The target is tropinone reductase I from Pentapetalae.

Target sequence: MAQEGNGNSSRCSSHNGDNGNRWSLQGMTALVTGGTKGIGHAVVEELARLGATVYTCSRNEAEINECLKDWKSKGFRVAGSACDVSSKSEREKLMFAVSSVFHGKLNILVSLTRP

Starting binder sequence: SRLDVVYVKPLRAPDSDRPEAHLLVARNRRDEPFVLVVWDAREGQTYEVSTWRDGRLVPFLVRYEDGEFSVRRIQ

This is the structural model for those sequences.
């Protein structure tokens, strides 16, 4: 039973990267498709807040650039690019870019485009 | 096959009054973290949720009951 009363920090824990934070995603890498609006945006922020390094994409280049600027100002480790995930060639370019940024290590994928 | 749910975050779009989804972090017995997104969780319901890990989809059963999530890996 978790009887320990000091695991109650509500702040972003990336600074304090303790072994006791079982919710931490420090060292994990994630791709979130459709991360500039709605639930996708919330997923990107929460994964980054938990310590993950995140790559995201959206069809709208202006939206992705605005989000990336905002996330950088908040200290989140998020990269991204414009991508129409319905296009096979664009998906292939995306995966190549993701692999390059994460050095071939992608742990988590969240796809937020509905079929 | 049962995982320990160590984190639950309700997610809502900026214009929504209620959570549209929940983000879970669940850890297996080897303490490996899995991230699950559960859409529209309702009391007493069970969901099949898959997450991508290391080049493959990994399916889970997620039950929402008494305000809590329980997670079990399928297969």
């Amino acid at each position: 039973m978790a009887q320990e009363g000091n695991g109650n920090s509500s702040r972003c824990s990336s600074h304090n990267g303790d072994n006791g934070n079982r919710w931490s995603l420090q060292g994990m890498t994630a791709l979130v498709t459709g991360g500039t609006k709605g639930i996708g945006h919330a997923v990107v922020e929460e994964l980054a807040r938990l310590g993950a390094t995140v790559y995201t994409c959206s069809r709208n280049e202006a939206e992705i650039n605005e989000c990336l600027k905002d996330w950088k100002s908040k200290g989140f480790r998020v990269a991204g690019s414009a991508c129409d995930v319905s296009s096979k060639s664009e998906r292939e370019k995306l995966m190549f870019a993701v692999s390059s940024v994460f050095h071939g290590k992608l742990n988590i994928l969240v796809s937020l485009t509905r079929p | 096959s049962r995982l320990d749910v160590v984190y639950v975050k309700p997610l809502r779009a900026p214009d929504s009054d209620r959570p549209e989804a929940h983000l879970l972090v669940a850890r297996n017995r080897r303490d490996e973290p899995f991230v699950l997104v559960v859409w529209d969780a309702r009391e007493g319901q069970t969901y099949e949720v898959s997450t991508w890990r290391d080049g493959r989809l990994v399916p889970f059963l997620v039950r929402y009951e008494d305000g809590e999530f329980s997670v079990r890996r399928i297969q």

All structures and binding effects described here were computed, and none were measured.

The first design combined E20M and R27T and was predicted to bind far less strongly than the starting binder. Met20 kept Glu20's contact with the target's Ile39. On the binder's second strand, Arg27 had hydrogen-bonded to the backbone of target Arg22 and Ser24, whereas the shorter Thr27 only rested against target Trp23. The binder shifted and its Asp4 lost a salt bridge to target Arg22, so weaker anchoring of this loop was a likely cost.

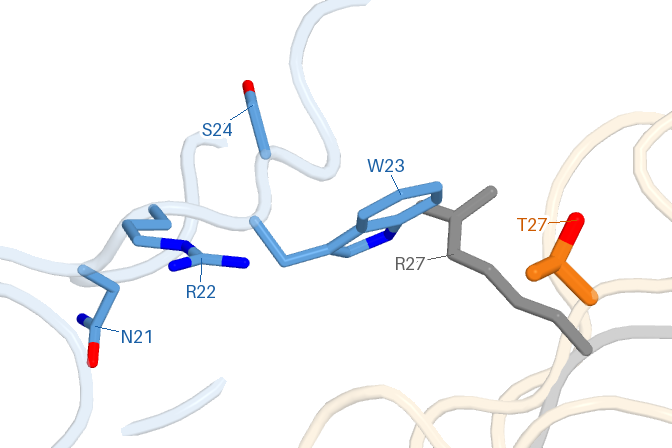
R27T is shown near Asn21, Arg22, Trp23 and Ser24, with the old side chain in gray, the new one in orange and target residues in blue. Throughout, dashed lines are the polar contacts of just the one model drawn; the text follows the consensus of the predictions, so the two can differ.

With V6Y and V35R in place, the binder was predicted to bind far worse, and no reliable complex was modelled. Val6, on the first strand, had lain against target Arg22 and Trp23. Val35, on the third, had sat among target Leu25, Leu47 and Ile108, a hydrophobic patch probably unsuited to a long, charged arginine. The bulkier Tyr6 may also have contributed.

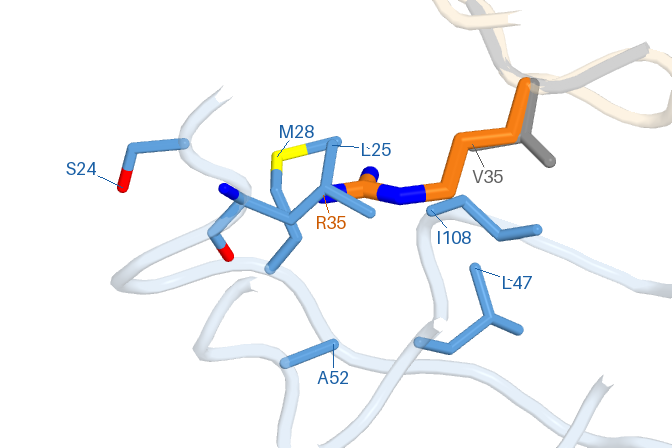
V35R, overlaid on the earlier pose, is shown near target Leu25, Met28, Leu47 and Ile108.

The V6I, R12K variant was predicted to engage the target less strongly than the running best, still the starting binder. Loop position 12 only grazed target Ile39 with either side chain. Ile6 kept Val6's contact with target Trp23 but not with Arg22, and the binder's Asp4 salt bridge and Val25 contact with target Leu25 disappeared. Even one added carbon may have disturbed the fit here.

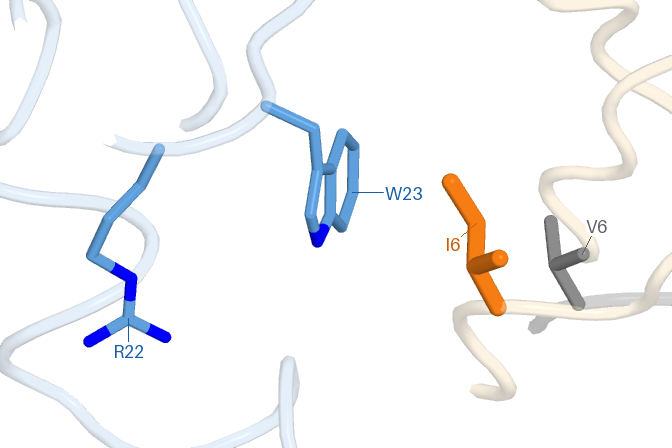
V6I is shown beside target Arg22 and Trp23.

Binding was next assessed for E20K with R27Y, and was predicted to be weaker than for the running best. Lys20 still lay against target Ile39 despite the reversed charge. Tyr27 merely brushed target Arg22 and Trp23 and made none of arginine's backbone hydrogen bonds, which again suggested a cost of replacing Arg27.

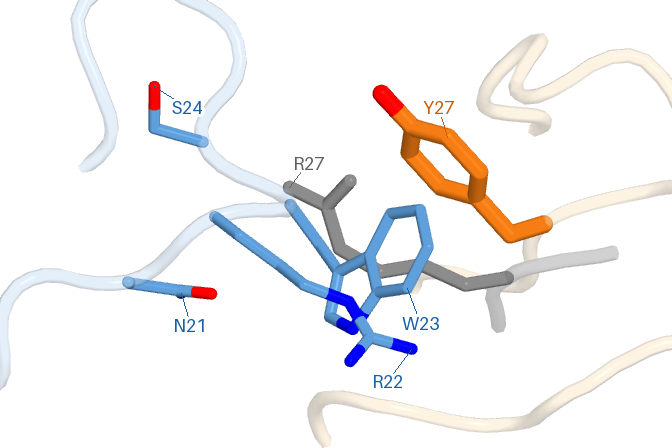
R27Y is shown with the target segment from Asn21 to Ser24.

With Y7H, N28D, P33L and V37L, the binder was predicted to bind better, and this design became the running best. The smaller His7 preserved Tyr7's hydrogen bond to target Glu46 and its packing against Trp23 and Leu50. On the third strand, Leu33 contacted target Trp23 and Leu25, where proline had contacted Leu25 and Met28. Leu37 added a light touch on target Leu112 to those on Val43 and Val110, while position 28 stayed out of contact. In the shifted pose, binder Val25 moved from target Leu25 to Trp23, and the Asp4 salt bridge was lost, suggesting that it was dispensable here. Better hydrophobic coverage of Trp23 could explain the gain, but no mutation was isolated.

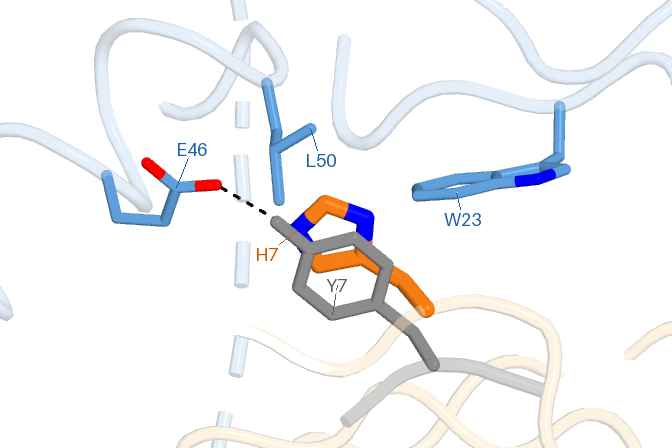
Y7H is shown among target Trp23, Glu46 and Leu50.

The S16G, D31G variant was predicted to engage the target about as strongly as the running best, and was not kept. Neither binder position made steady contact before or after mutation, consistent with the neutral result, although the pose moved.

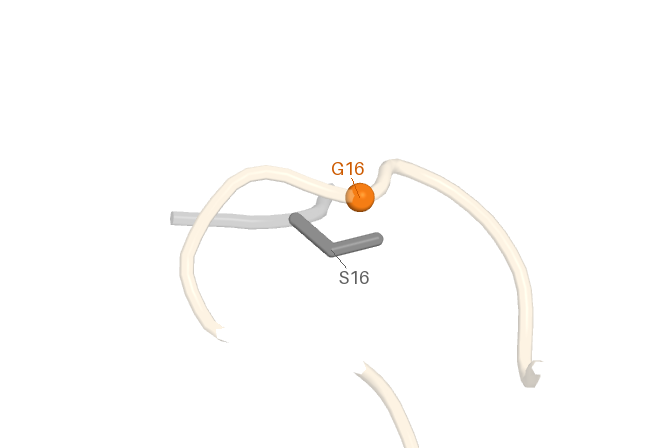
S16G is shown, with no target residue near enough to draw.

A design carrying L23W, R27F, L33M and L37Y was predicted to bind far less strongly than the running best and gave no dependable pose. In the binder, Leu23 had lain against target Glu46, Arg27 had by now been hydrogen-bonded to Asn21, Leu33 had covered Trp23 and Leu25, and Leu37 had skimmed Val43, Val110 and Leu112. The new aromatic rings may have crowded the interface, and phenylalanine could not supply the side-chain hydrogen bond.

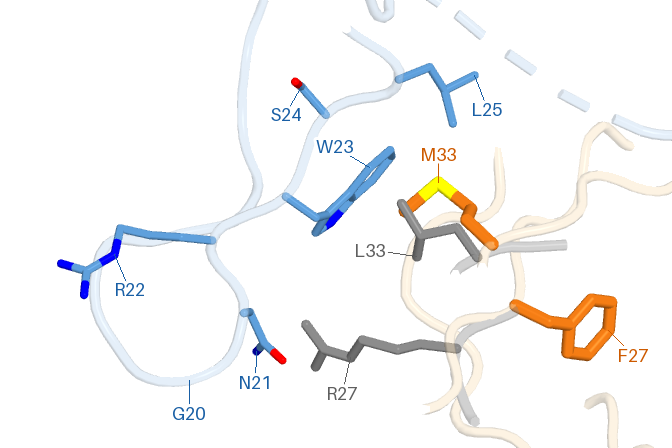
L33M and R27F, overlaid on the earlier pose, are shown along target residues Gly20 to Leu25.

With K9F, V25Q, V35R and T51K, the binder was expected to bind far worse and could not be placed with confidence. The mutations removed the positive Lys9 from beside target Glu46, made the Val25 contact with target Trp23 polar, and again directed arginine toward the hydrophobic patch. Thr51 had made no steady contact. V35R was a likely contributor, having appeared in the second design as well.

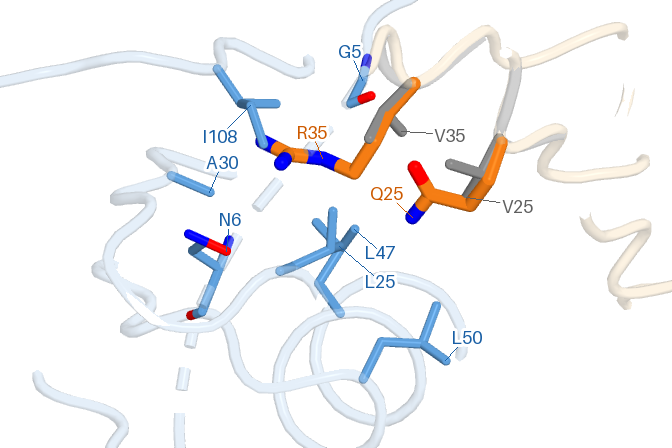
V35R and V25Q, overlaid on the earlier pose, are shown near target Leu25, Leu47, Leu50 and Ile108.

The D4S, K9E, A13E, V38T variant was modelled as engaging the target less strongly than the running best. Glu9 remained against target Glu46, but placed like charges together where lysine had offered an opposite one, a probable penalty. Ser4 lost a faint contact with target Asn21, and position 38 stayed clear of the target. As the pose shifted, Glu13 settled on target Ile39, binder Glu20 left it, and binder Trp39 reached target Arg114.

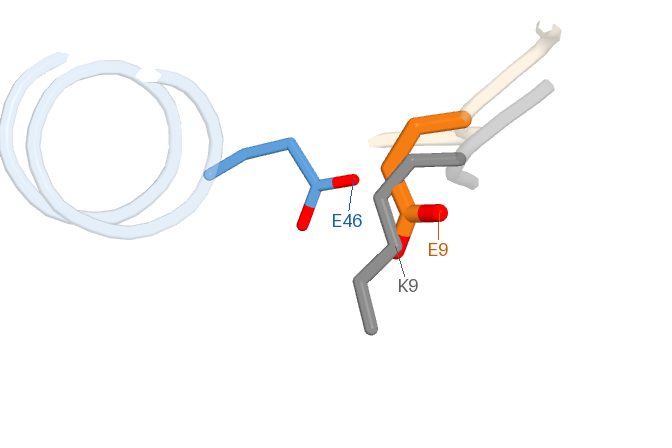
K9E is shown next to target Glu46.

For V6A with V35A, predicted binding was far weaker than for the running best. Ala6 still touched target Trp23, but Ala35 kept only the contact with target Ile108, losing those with Leu25 and Leu47. Alanine probably left this site underfilled. A new hydrogen bond from binder Thr51 to the backbone of target Leu109 did not compensate.

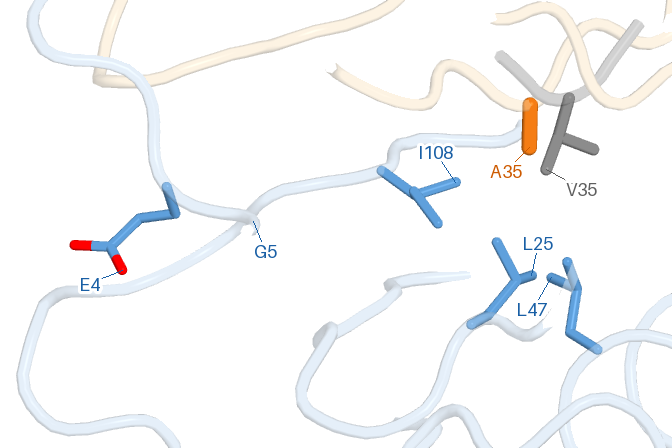
V35A is shown with target Leu25, Leu47 and Ile108.

With V35K and L37Y in place, the binder was predicted to bind far worse, and no credible pose emerged. Lysine, like arginine, would bring a charge against target Leu25, Leu47 and Ile108. Tyrosine may have been too large where leucine had lightly touched target Val43, Val110 and Leu112. The two effects could not be separated.

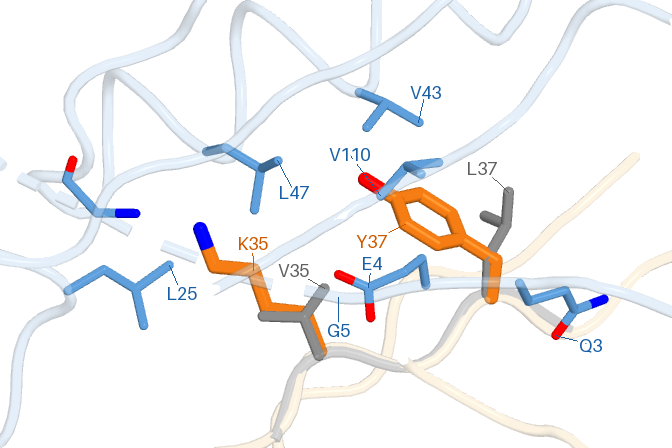
L37Y and V35K, overlaid on the earlier pose, are shown near target Leu25, Val43, Leu47 and Val110.

The H7N, L23I variant was predicted to engage the target far less strongly than the running best, with no trustworthy pose. Asparagine can form hydrogen bonds, but lacks the ring with which histidine and tyrosine had covered target Trp23 and Leu50. Isoleucine branches closer to the backbone than leucine and may have fitted poorly against Glu46 on the target helix.

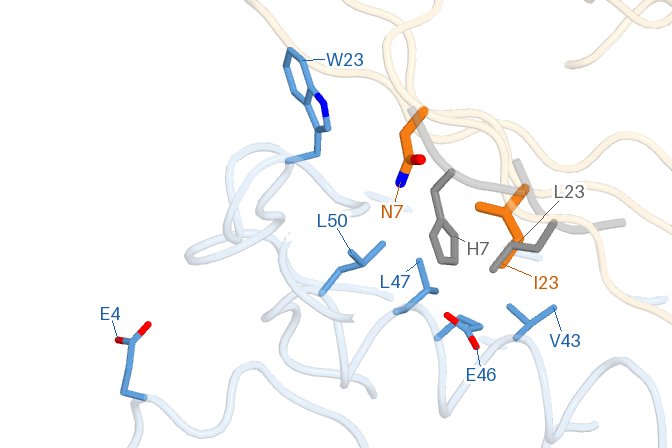
H7N and L23I are shown near target Trp23, Val43, Glu46, Leu47 and Leu50.

The combination of P14S and D31G was predicted to bind more strongly and became the running best. Neither position made steady target contact, before or after. The pose changed, however, bringing binder Ala13 onto target Gly38 and Ile39 while binder Leu33 left Trp23. Removing the neighbouring proline may have freed the loop to settle there. D31G had given no gain alongside S16G, which pointed toward P14S without isolating it.

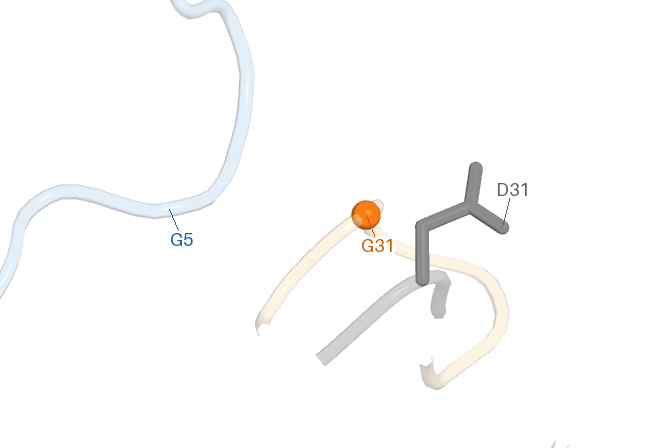
D31G is shown with target Gly5.

With D17G, E20V, D40N and P59R, the binder was expected to bind about as well as before, and the running best was retained. Only position 20 contacted the target, and valine lay against Ile39 as glutamate had, suggesting that this contact needed no charge. Binder Ala13 left target Gly38 and Ile39 while binder Leu33 regained Trp23, changes that may have offset each other.

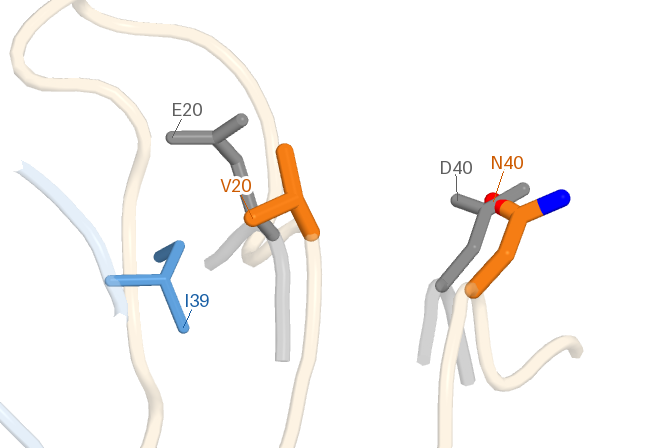
E20V and D40N are shown with target Ile39.

The V8E, R12K variant was modelled as engaging the target about as strongly as the running best, and was not carried forward. Position 8 remained out of contact, Lys12 grazed target Ile39 as arginine had, and a shift brought binder Leu37 against target Val43. The apparent tolerance of R12K made V6I the likelier cause of the third design's decline.

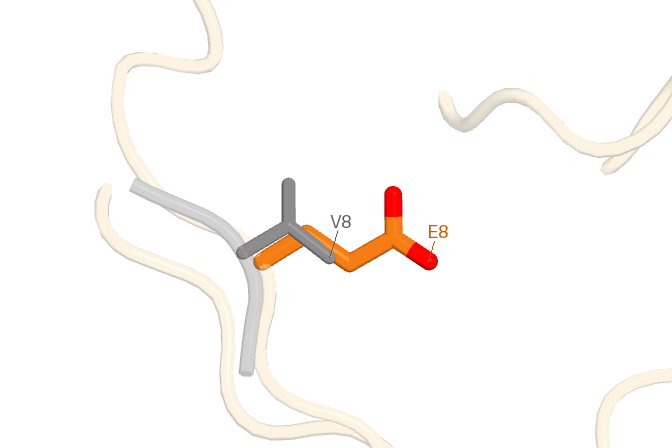
V8E is shown, with no target residue within drawing range.

Predicted binding for L23H, W39M, R53Y and D54P together was far weaker than for the running best. Trp39, on the binder's third strand, had spanned target Ile39 and Leu112, whereas Met39 only brushed Asn6. His23 kept the contact with target Glu46 but was more polar than leucine. Positions 53 and 54 touched the target only lightly in either form. Loss of the broad tryptophan ring was a likely cost, which new contacts from binder Leu33, Val35 and Leu37 did not repay.

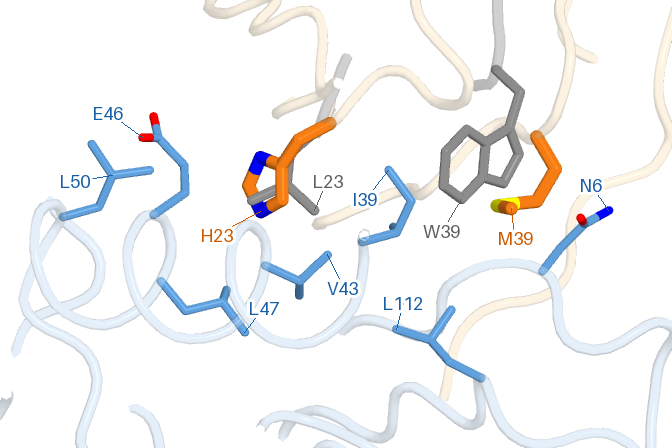
L23H and W39M are shown near target Asn6, Ile39, Glu46 and Leu112.

With K9H and R27A, the binder was predicted to bind worse. His9 stayed against target Glu46 but, being mostly uncharged, probably complemented it less well than lysine. Ala27 lost arginine's light contacts with target Asn21 and Trp23. In the altered pose, binder Trp52 left target Ile108, although binder Leu23, Leu33 and Val35 gained hydrophobic contacts.

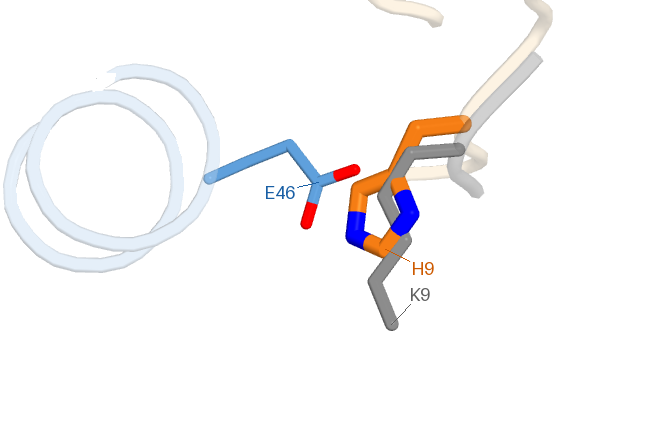
K9H is shown beside target Glu46.

The V5L, L23A variant was predicted to engage the target far less strongly than the running best. Position 5 made no steady contact in either form, while Ala23 no longer reached target Glu46. A gap against the helix was the likeliest explanation. Contacts gained in the shifted pose, including a hydrogen bond from binder Trp52 to the backbone of target Leu106, did not make up the loss.

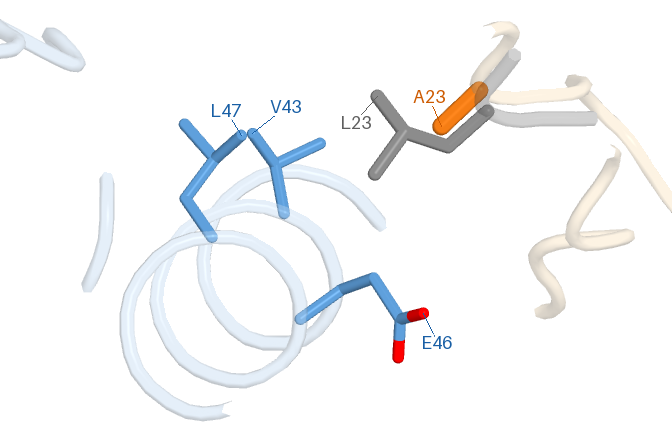
L23A is shown near target Val43, Glu46 and Leu47.

The best design overall was the thirteenth, carrying Y7H, P14S, N28D, D31G, P33L and V37L. It had a confidently modelled interface and was predicted to bind far better than the starting binder.

Final binder sequence: SRLDVVHVKPLRASDSDRPEAHLLVARDRRGELFVLLVWDAREGQTYEVSTWRDGRLVPFLVRYEDGEFSVRRIQ

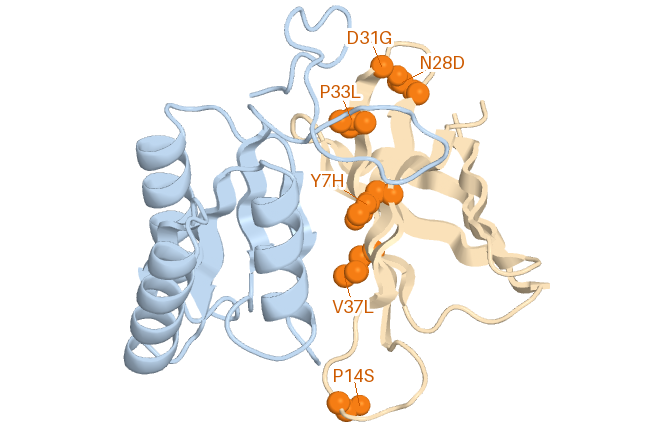
The whole final complex is shown with the target in pale blue, the binder in pale orange and side chains that differ from the start as orange spheres.

Although mutations were always made in combination, the predictions favored a largely hydrophobic strand surface with closely matched side-chain sizes. On the binder, they favored valine at 35 against target Leu47 and Ile108, leucine at 23 against the helix at Glu46, and tryptophan at 39 across Ile39 and Leu112. Binder Trp52, never varied, covered target Leu106 to Leu109. The target's Trp23 and Leu25 were best served by binder Val6, Val25 and Leu33, together with a ring at position 7 able to hydrogen-bond to Glu46. Lysine was preferred at binder position 9, beside that same glutamate, and arginine at 27, near the target's Asn21 loop. Binder position 20 accepted valine, and the loop bearing Ala13 may have benefited from losing its proline.

The predictions argued against charged residues or alanine at binder position 35, and against tryptophan, isoleucine, histidine or alanine at 23. They also disfavored tyrosine at 37, an acidic residue at 9, and removal of the ring at 7 or 39.